The target is an HTH CENPB-type domain-containing protein from Dothideomycetes.

Target sequence: MSPLELALDELKSLEPGEKFNFTATANKYGCDRSTLSKRFRGVQRSREEKHENQRHLNNQQEKSLLQYIDDLCKRGLPPTHHMLQNFAKEICRHPVGKHWPGRFLKRHNYSIFSK

Starting nanobody, numbered sequentially along the chain: QVQLVESGGGSVQAGGSLRLSCAASGVTDEILVMGWFRQAPGKQREFVAAILVRSGNTYYADSVKGRFTITRDNAKNTMYLQMDSLKPEDTAVYYCNALLRSSSGSLLPYWGQGTQVTVSS

Here is the predicted structure of the unmutated complex.
């Protein structure tokens, strides 16, 4: 592995909140500090983007759920986020996070569900 | 082939009770959600109640909450709607609905043919 790859692998192995120093790590492995910094910040953004975009349901499942929810809401049951979590859990067979309902509604531009 | 068959509809005086049944047959896929919708003449179909099969969680339209109770017999793929304190406004055709998950993961809705409920004042 190149010096840069070794330095990057050390930074990737750190626990969340663990302190590190780009200059010290770059010097340890003999690579460019600014290149290491750019590469590692790209890793952090990619991890954050992946976590933020976790969907749990495929496109067809989301379309069908949206249609079912639309039928419920137009004529008698405004959805809550808790209700949406329960419906998603029924479909994907595992819990979804408390922020998943908001992401789902925003993804489909579903403004009549302001809850 | 999947079939949903409603029964238990009829005529009753205001304040009375009815119990609707929905039997699901020909089901080879997983049933995720079962529910009841209703349609009065000249109106759009509206939600009444639903039950999530795996969790047992239930949901009700505000207009029926406290008066209607949805239950399910897991052994028979049969859902029930106990309707108490019936009002003339509850007069409608009641439809059973189920949302199934196919082996490919697709969500497929199925509807019954409906059963008439008439509540006279």
């Amino acid at each position: 592995m190149s010096p840069l790859e070794l330095a990057l692998d050390e930074l990737k192995s750190l626990e969340p909140g663990e302190k590190f120093n780009f200059t010290a790590t770059a010097n340890k492995y003999g690579c460019d500090r600014s290149t290491l910094s750019k590469r590692f910040r790209g890793v952090q953004r990619s991890r954050e983007e992946k976590h933020e975009n976790q969907r749990h349901l495929n496109n067809q499942q989301e379309k069908s759920l949206l249609q079912y929810i639309d039928d419920l809401c137009k004529r008698g049951l405004p959805p809550t986020h808790h209700m949406l979590q329960n419906f998603a859990k029924e479909i994907c067979r595992h819990p979804v996070g408390k922020h998943w309902p908001g992401r789902f509604l925003k993804r489909h531009n579903y403004s009549i569900f302001s809850k | 082939q999947v079939q949903l068959v409603e029964s238990g509809g009829g005529s009753v005086q205001a304040g009375g009770s009815l119990r609707l049944s929905c039997a699901a047959s020909g089901v080879t896929d997983e049933i995720l959600v079962m529910g009841w919708f209703r349609q009065a003449p000249g109106k759009q179909r509206e939600f009444v109640a639903a039950i999530l099969v795996r969790s047992g969680n239930t949901y009700y339209a505000d207009s029926v909450k406290g008066r209607f109770t949805i239950t399910r017999d897991n052994a028979k793929n049969t859902m029930y709607l106990q309707m108490d304190s019936l009002k003339p406004e509850d007069t409608a055709v009641y439809y059973c609905n189920a949302l199934l998950r196919s082996s490919s993961g697709s969500l497929l809705p199925y509807w019954g043919q409906g059963t008439q409920v008439t509540v006279s004042s």

All structures and effects on binding described here come from computation, and none has been tested by experiment.

The first trial combines L52H and N97T. The nanobody's L52, in CDR2, lies against N86, F87 and E90 on a target helix, while N97, in CDR3, only grazes the target's Y68. Predicted affinity falls sharply, and the starting design remains the parent. No reliable pose emerges. A polar ring may suit the surface around F87 less well than leucine, but either substitution could be responsible.

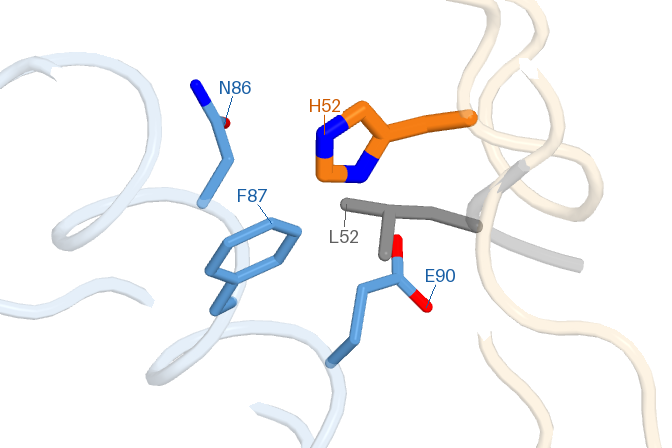
L52H beside N86, F87 and E90, with the old side chain gray, the new one orange and target residues blue. Dashes in these pictures mark polar contacts in a single prediction; the text counts only contacts that most of the models share.

Trial 2 pairs L52F, at the same CDR2 site, with G105I in CDR3, where the glycine backbone hydrogen-bonds to the target's Q61. The pair is computed to be strongly unfavorable and is dropped. With no dependable model of the complex, the cause is open: phenylalanine could crowd the helix, or isoleucine could restrict a loop that needs glycine's flexibility.

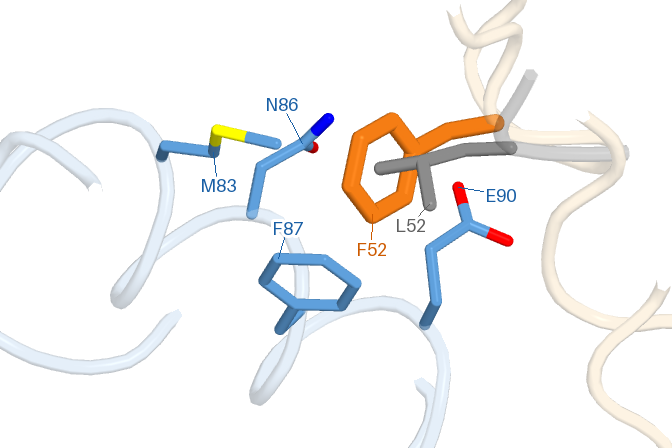
L52F with the target's M83, N86, F87 and E90.

Trial 3 makes S55H and Y59W, both in CDR2. S55 only brushes the target's E90, whereas Y59 rests on L77, M83 and F87 and hydrogen-bonds to N86. This variant is expected to be a much weaker binder and is set aside. Its placement is uncertain, though tryptophan, larger and lacking the hydroxyl, may be unable to reproduce tyrosine's fit.

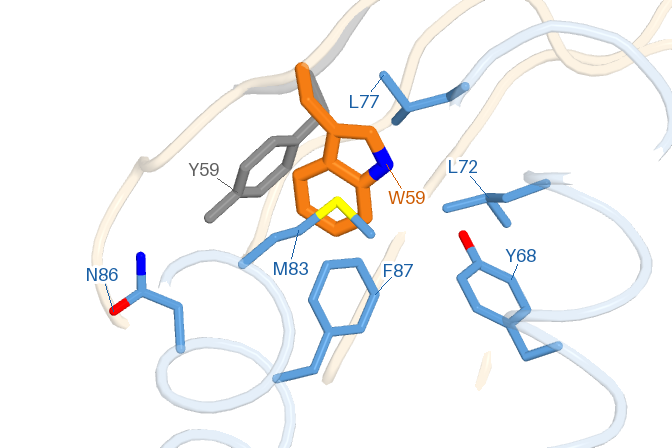
Y59W laid onto the parent's pose, near the target's L77, M83, N86 and F87.

In trial 4, L52H accompanies S55Y, replacing the leucine on the target's N86, F87 and E90 and the serine at the edge of E90. Predicted affinity drops steeply, so the parent stays. No convincing pose is found. Both variants carrying H52 fare alike, which casts suspicion on the histidine without isolating it.

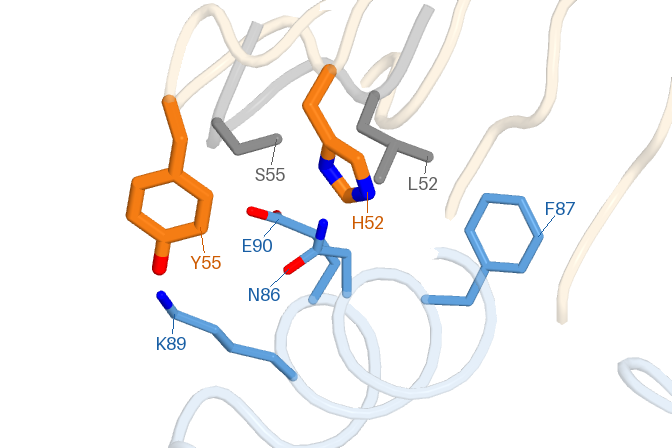
L52H and S55Y with the target's N86, F87, K89 and E90.

Trial 5 tests L99I alone, at a CDR3 position with no consistent target contact. The substitution is predicted to be harmless but no real help, and it is not kept. I99 meets the target's Y68, and the framework's F37 reaches the target's Y68 and D71. Added contact evidently need not improve the predicted fit.

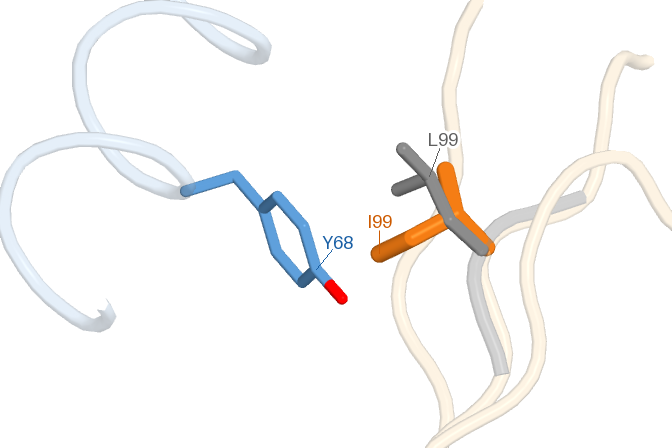
L99I beside the target's Y68.

Trial 6 introduces S55F, replacing the serine that skims the target's E90. Predicted affinity rises, and this variant becomes the parent. F55 lies against K89 and E90, and its backbone hydrogen-bonds to E90. Although these target residues are charged, their side chains have hydrocarbon stems, which probably give the ring a surface to cover. The framework contacts also shift: F37 meets the target's L72 and R75, while the nanobody's Q44 lets go of R75.

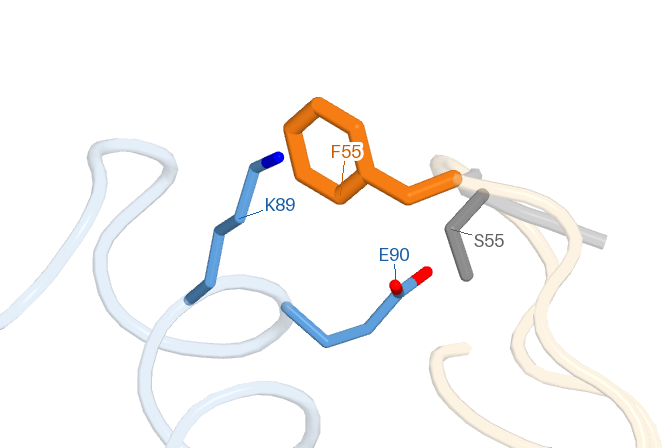
S55F with the target's K89 and E90.

N57S, in trial 7, shortens a CDR2 residue that rests on the target's N86. Predicted affinity is essentially unchanged, and the parent keeps its asparagine. Serine hardly reaches N86, suggesting that this contact contributes little.

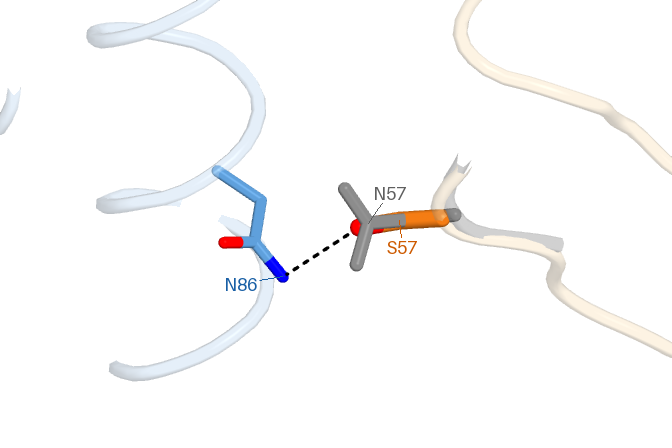
N57S beside the target's N86.

Trial 8 makes Y59I. In the current parent, the tyrosine covers the target's M83 and F87 and hydrogen-bonds to N86. The substitution is predicted to be very harmful and is discarded. The complex cannot be modeled with confidence. Isoleucine is hydrophobic but has no ring or hydroxyl, so the site appears to need more than a nonpolar side chain.

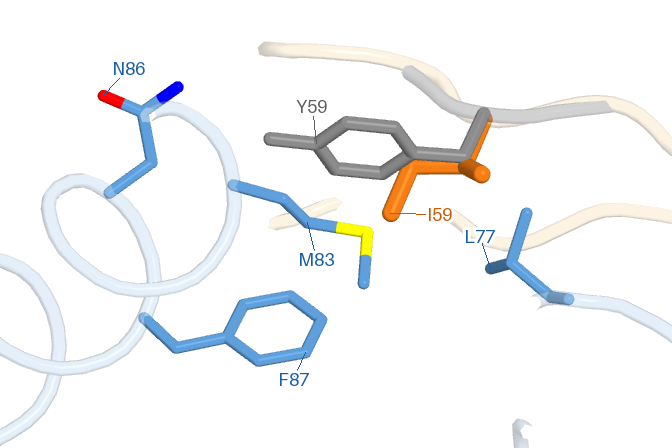
Y59I laid onto the parent's pose, with the target's L77, M83, N86 and F87.

Trial 9 replaces the same tyrosine through Y59H and adds G105A, at a glycine now only lightly touching the target's Q61. The combination is computed to be unfavorable, leaving the parent in place. H59 retains the contact with M83 but loses F87 and the hydrogen bond to N86, while A105 merely skims the target's N58, Q60 and Q61. Histidine's shorter reach is a plausible cause, though the alanine may contribute.

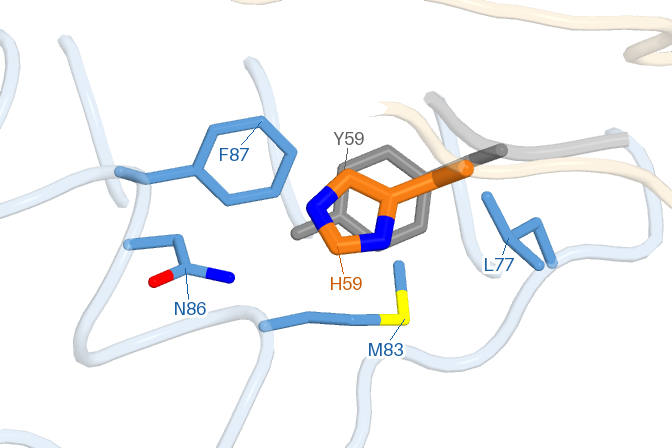
Y59H with the target's L77, M83, N86 and F87.

Trial 10 brings L99D and L107N into CDR3. In this parent L99 touches the target's Y68, and L107 nestles against S64, L65 and I91, with a backbone hydrogen bond to S64. The result is expected to be a far weaker binder and is not carried forward. The modeled nanobody moves to another site, where D99 forms a salt bridge with the target's K28 but sits near the like-charged E10, and N107 hydrogen-bonds to E10, N21 and T25. Making both leucines polar probably removes hydrophobic support for the original pose.

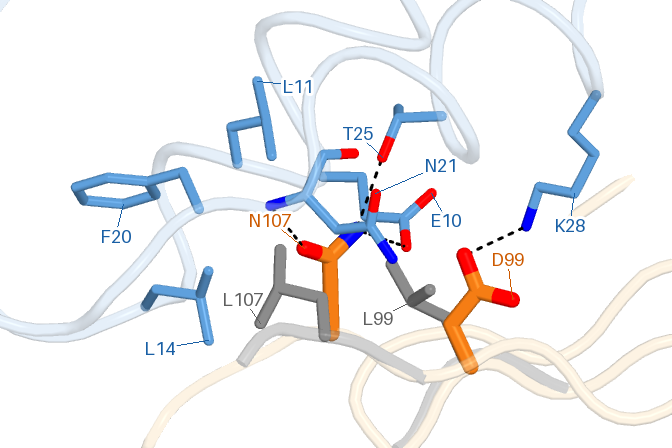
L107N and L99D, with the parent laid onto the variant's pose, near the target's E10, L14, N21, T25 and K28.

Trial 11 tries L52K by itself, at the leucine lying on the target's N86, F87 and E90. Predicted affinity falls a long way, and leucine is retained. No trustworthy pose results. Lysine might seem a good partner for E90, but placing a charge against F87 probably costs more than a salt bridge could repay.

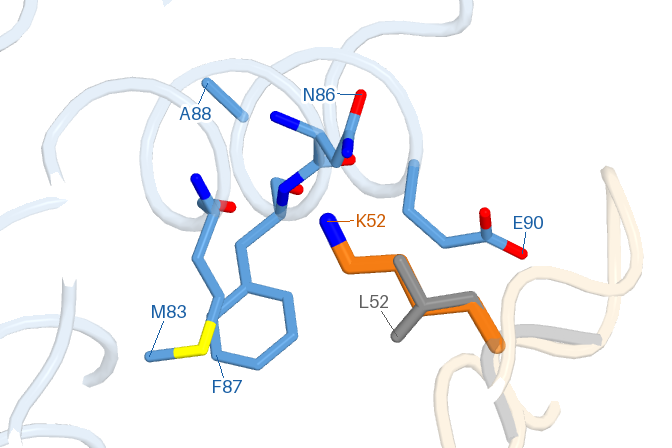
L52K laid onto the parent's pose, near the target's M83, N86, F87 and E90.

Trial 12 combines F55A with S106D. F55 covers the target's K89 and E90, and S106, in CDR3, grazes Q60 and S64. Together they are predicted to be harmful, and neither is adopted. A55 keeps the backbone hydrogen bond to E90 but loses the ring's packing, while D106 settles against Q60. The lost packing is a likely cause, although this pair cannot separate the two effects.

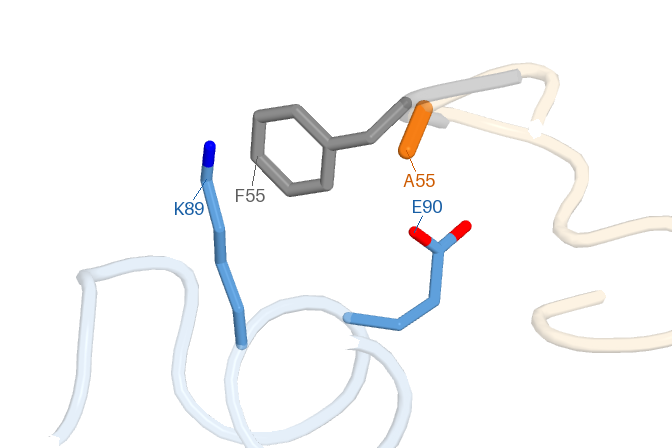
F55A with the target's K89 and E90.

Trial 13 makes L52I and R54Q in CDR2. L52 sits on the target's N86, F87 and E90; R54 hydrogen-bonds to E90 through its backbone and lies against the like-charged R93. The pair is computed to be highly unfavorable, so the parent stands. There is no credible pose to inspect. Glutamine should ease the repulsion, but any benefit is outweighed, perhaps because isoleucine branches closer to the backbone than leucine and fits differently.

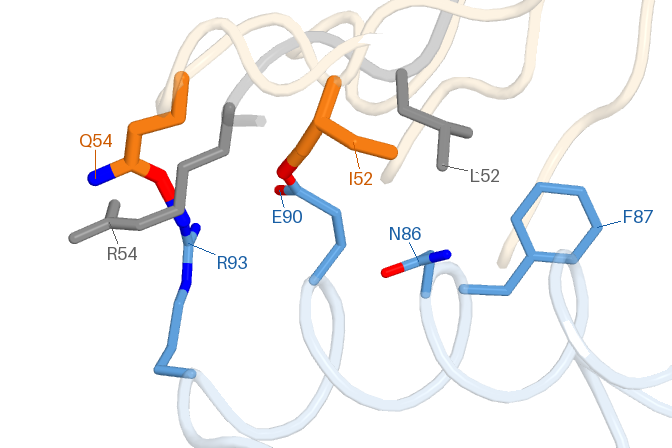
L52I and R54Q with the target's N86, F87, E90 and R93.

In trial 14, Y59L replaces the tyrosine on the target's M83, N86 and F87, and L107I replaces the leucine on S64, L65 and I91. A much weaker binder is expected, and the variant is dropped. Its pose is unresolved. Losing the tyrosine could be enough, as in trial 8, so little can be concluded about I107.

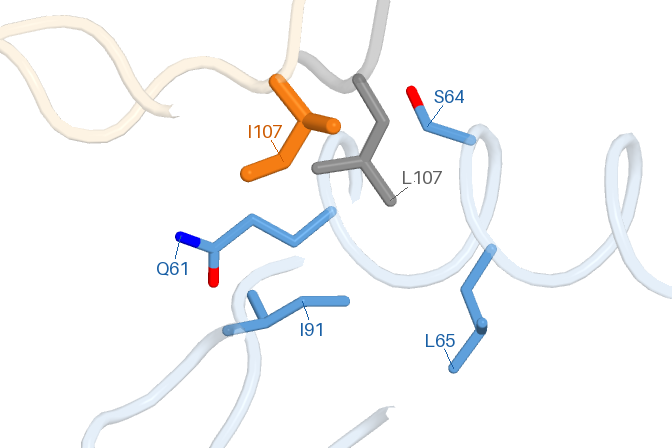
L107I with the target's Q61, S64, L65 and I91.

Trial 15 turns to CDR1 with I31P and L32M. I31 has no lasting target contact, and L32 touches only the target's E90 in this parent. The pair is computed to be favorable and is carried into the new parent. M32 reaches F87 and I91 as well as E90, and the nanobody's R101 gains a hydrogen bond to the E90 backbone. P31 still makes no regular contact. Flexible methionine may fill the hydrophobic patch better while proline steadies the loop, but their shares are unknown.

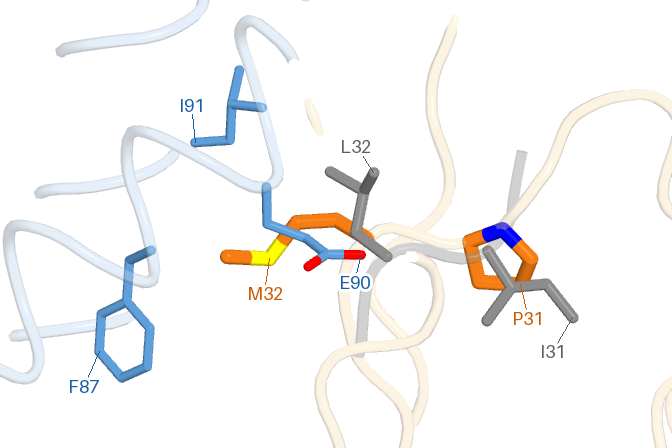
L32M and I31P with the target's F87, E90 and I91.

Trial 16 tests F55V, where the ring now spans the target's K89, E90 and R93. Predicted affinity falls markedly, and phenylalanine stays. V55 touches N86, K89 and E90 and keeps the backbone hydrogen bond, but it misses R93. The salt bridge from the nanobody's E30 to R93 also disappears. The larger ring may both cover the helix and help hold R93 in place.

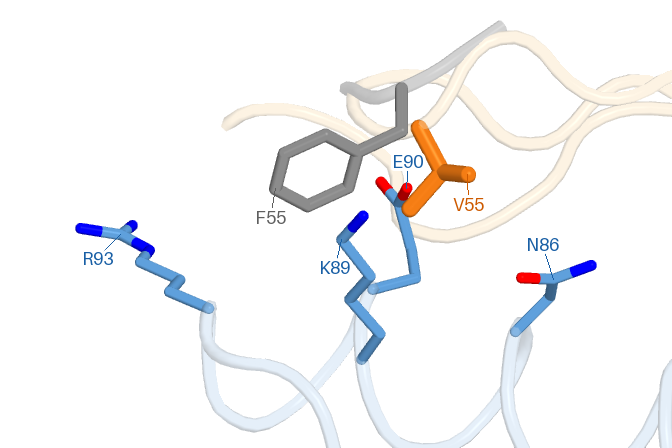
F55V with the target's N86, K89, E90 and R93.

Trial 17 makes F55A alone, removing the same ring from the target's K89, E90 and R93. This is predicted to be severely harmful, and the parent is unchanged. Only the backbone hydrogen bond to E90 survives at this position, and the E30 salt bridge is again lost. Since serine, valine and alanine all fare worse than phenylalanine, the ring's broad surface appears to be what matters.

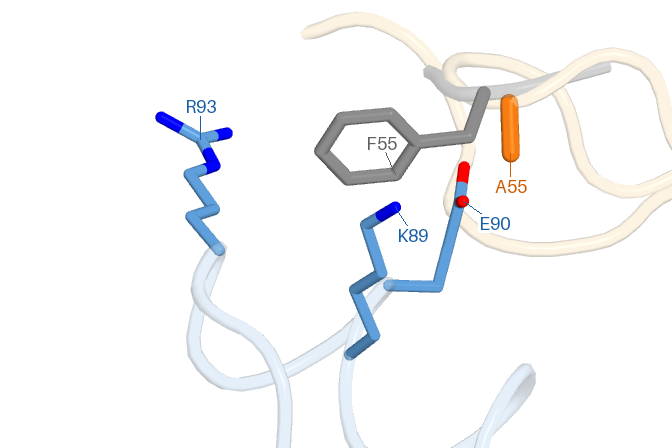
F55A with the target's K89, E90 and R93.

The best design overall comes from trial 15. It carries I31P, L32M and S55F and is expected to be a much stronger binder than the starting nanobody, with a confidently modeled interface.

Final sequence: QVQLVESGGGSVQAGGSLRLSCAASGVTDEPMVMGWFRQAPGKQREFVAAILVRFGNTYYADSVKGRFTITRDNAKNTMYLQMDSLKPEDTAVYYCNALLRSSSGSLLPYWGQGTQVTVSS

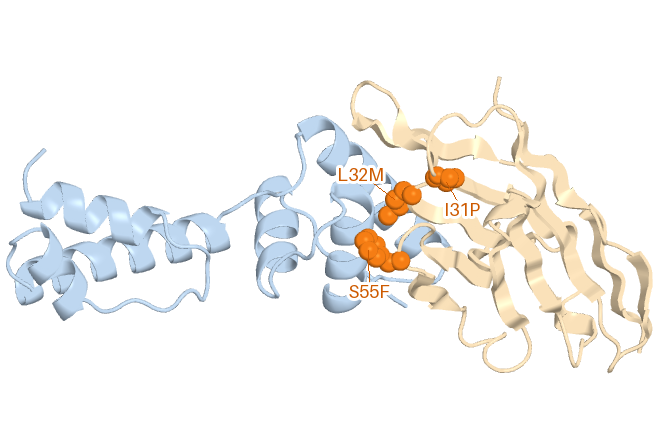
The final complex, with the target pale blue, the nanobody pale orange and side chains that differ from the start as orange spheres.

The predictions favor a binder that covers the target's helical surface from M83 to I91 and reaches the adjoining R93. On the nanobody, this means leucine at 52 against N86, F87 and E90, phenylalanine at 55 across K89, E90 and R93, and tyrosine at 59 to cover M83 and F87 while hydrogen-bonding to N86. Methionine at 32, together with proline at 31, extends the packing to F87 and I91. In support, the CDR2 backbone hydrogen-bonds to the target's E90, the nanobody's E30 pairs with R93, and its leucines at 99 and 107 meet Y68 and I91, respectively.

Positions 57 and 99 tolerate the conservative substitutions tried, without predicted gain. The models argue against a small side chain at 55, lysine at 52, or making both of those CDR3 leucines polar. Every variant that replaces L52 or Y59 is predicted to bind more weakly, although most also carry a second substitution. At these central positions, the predictions seem to favor a particular shape over hydrophobicity alone.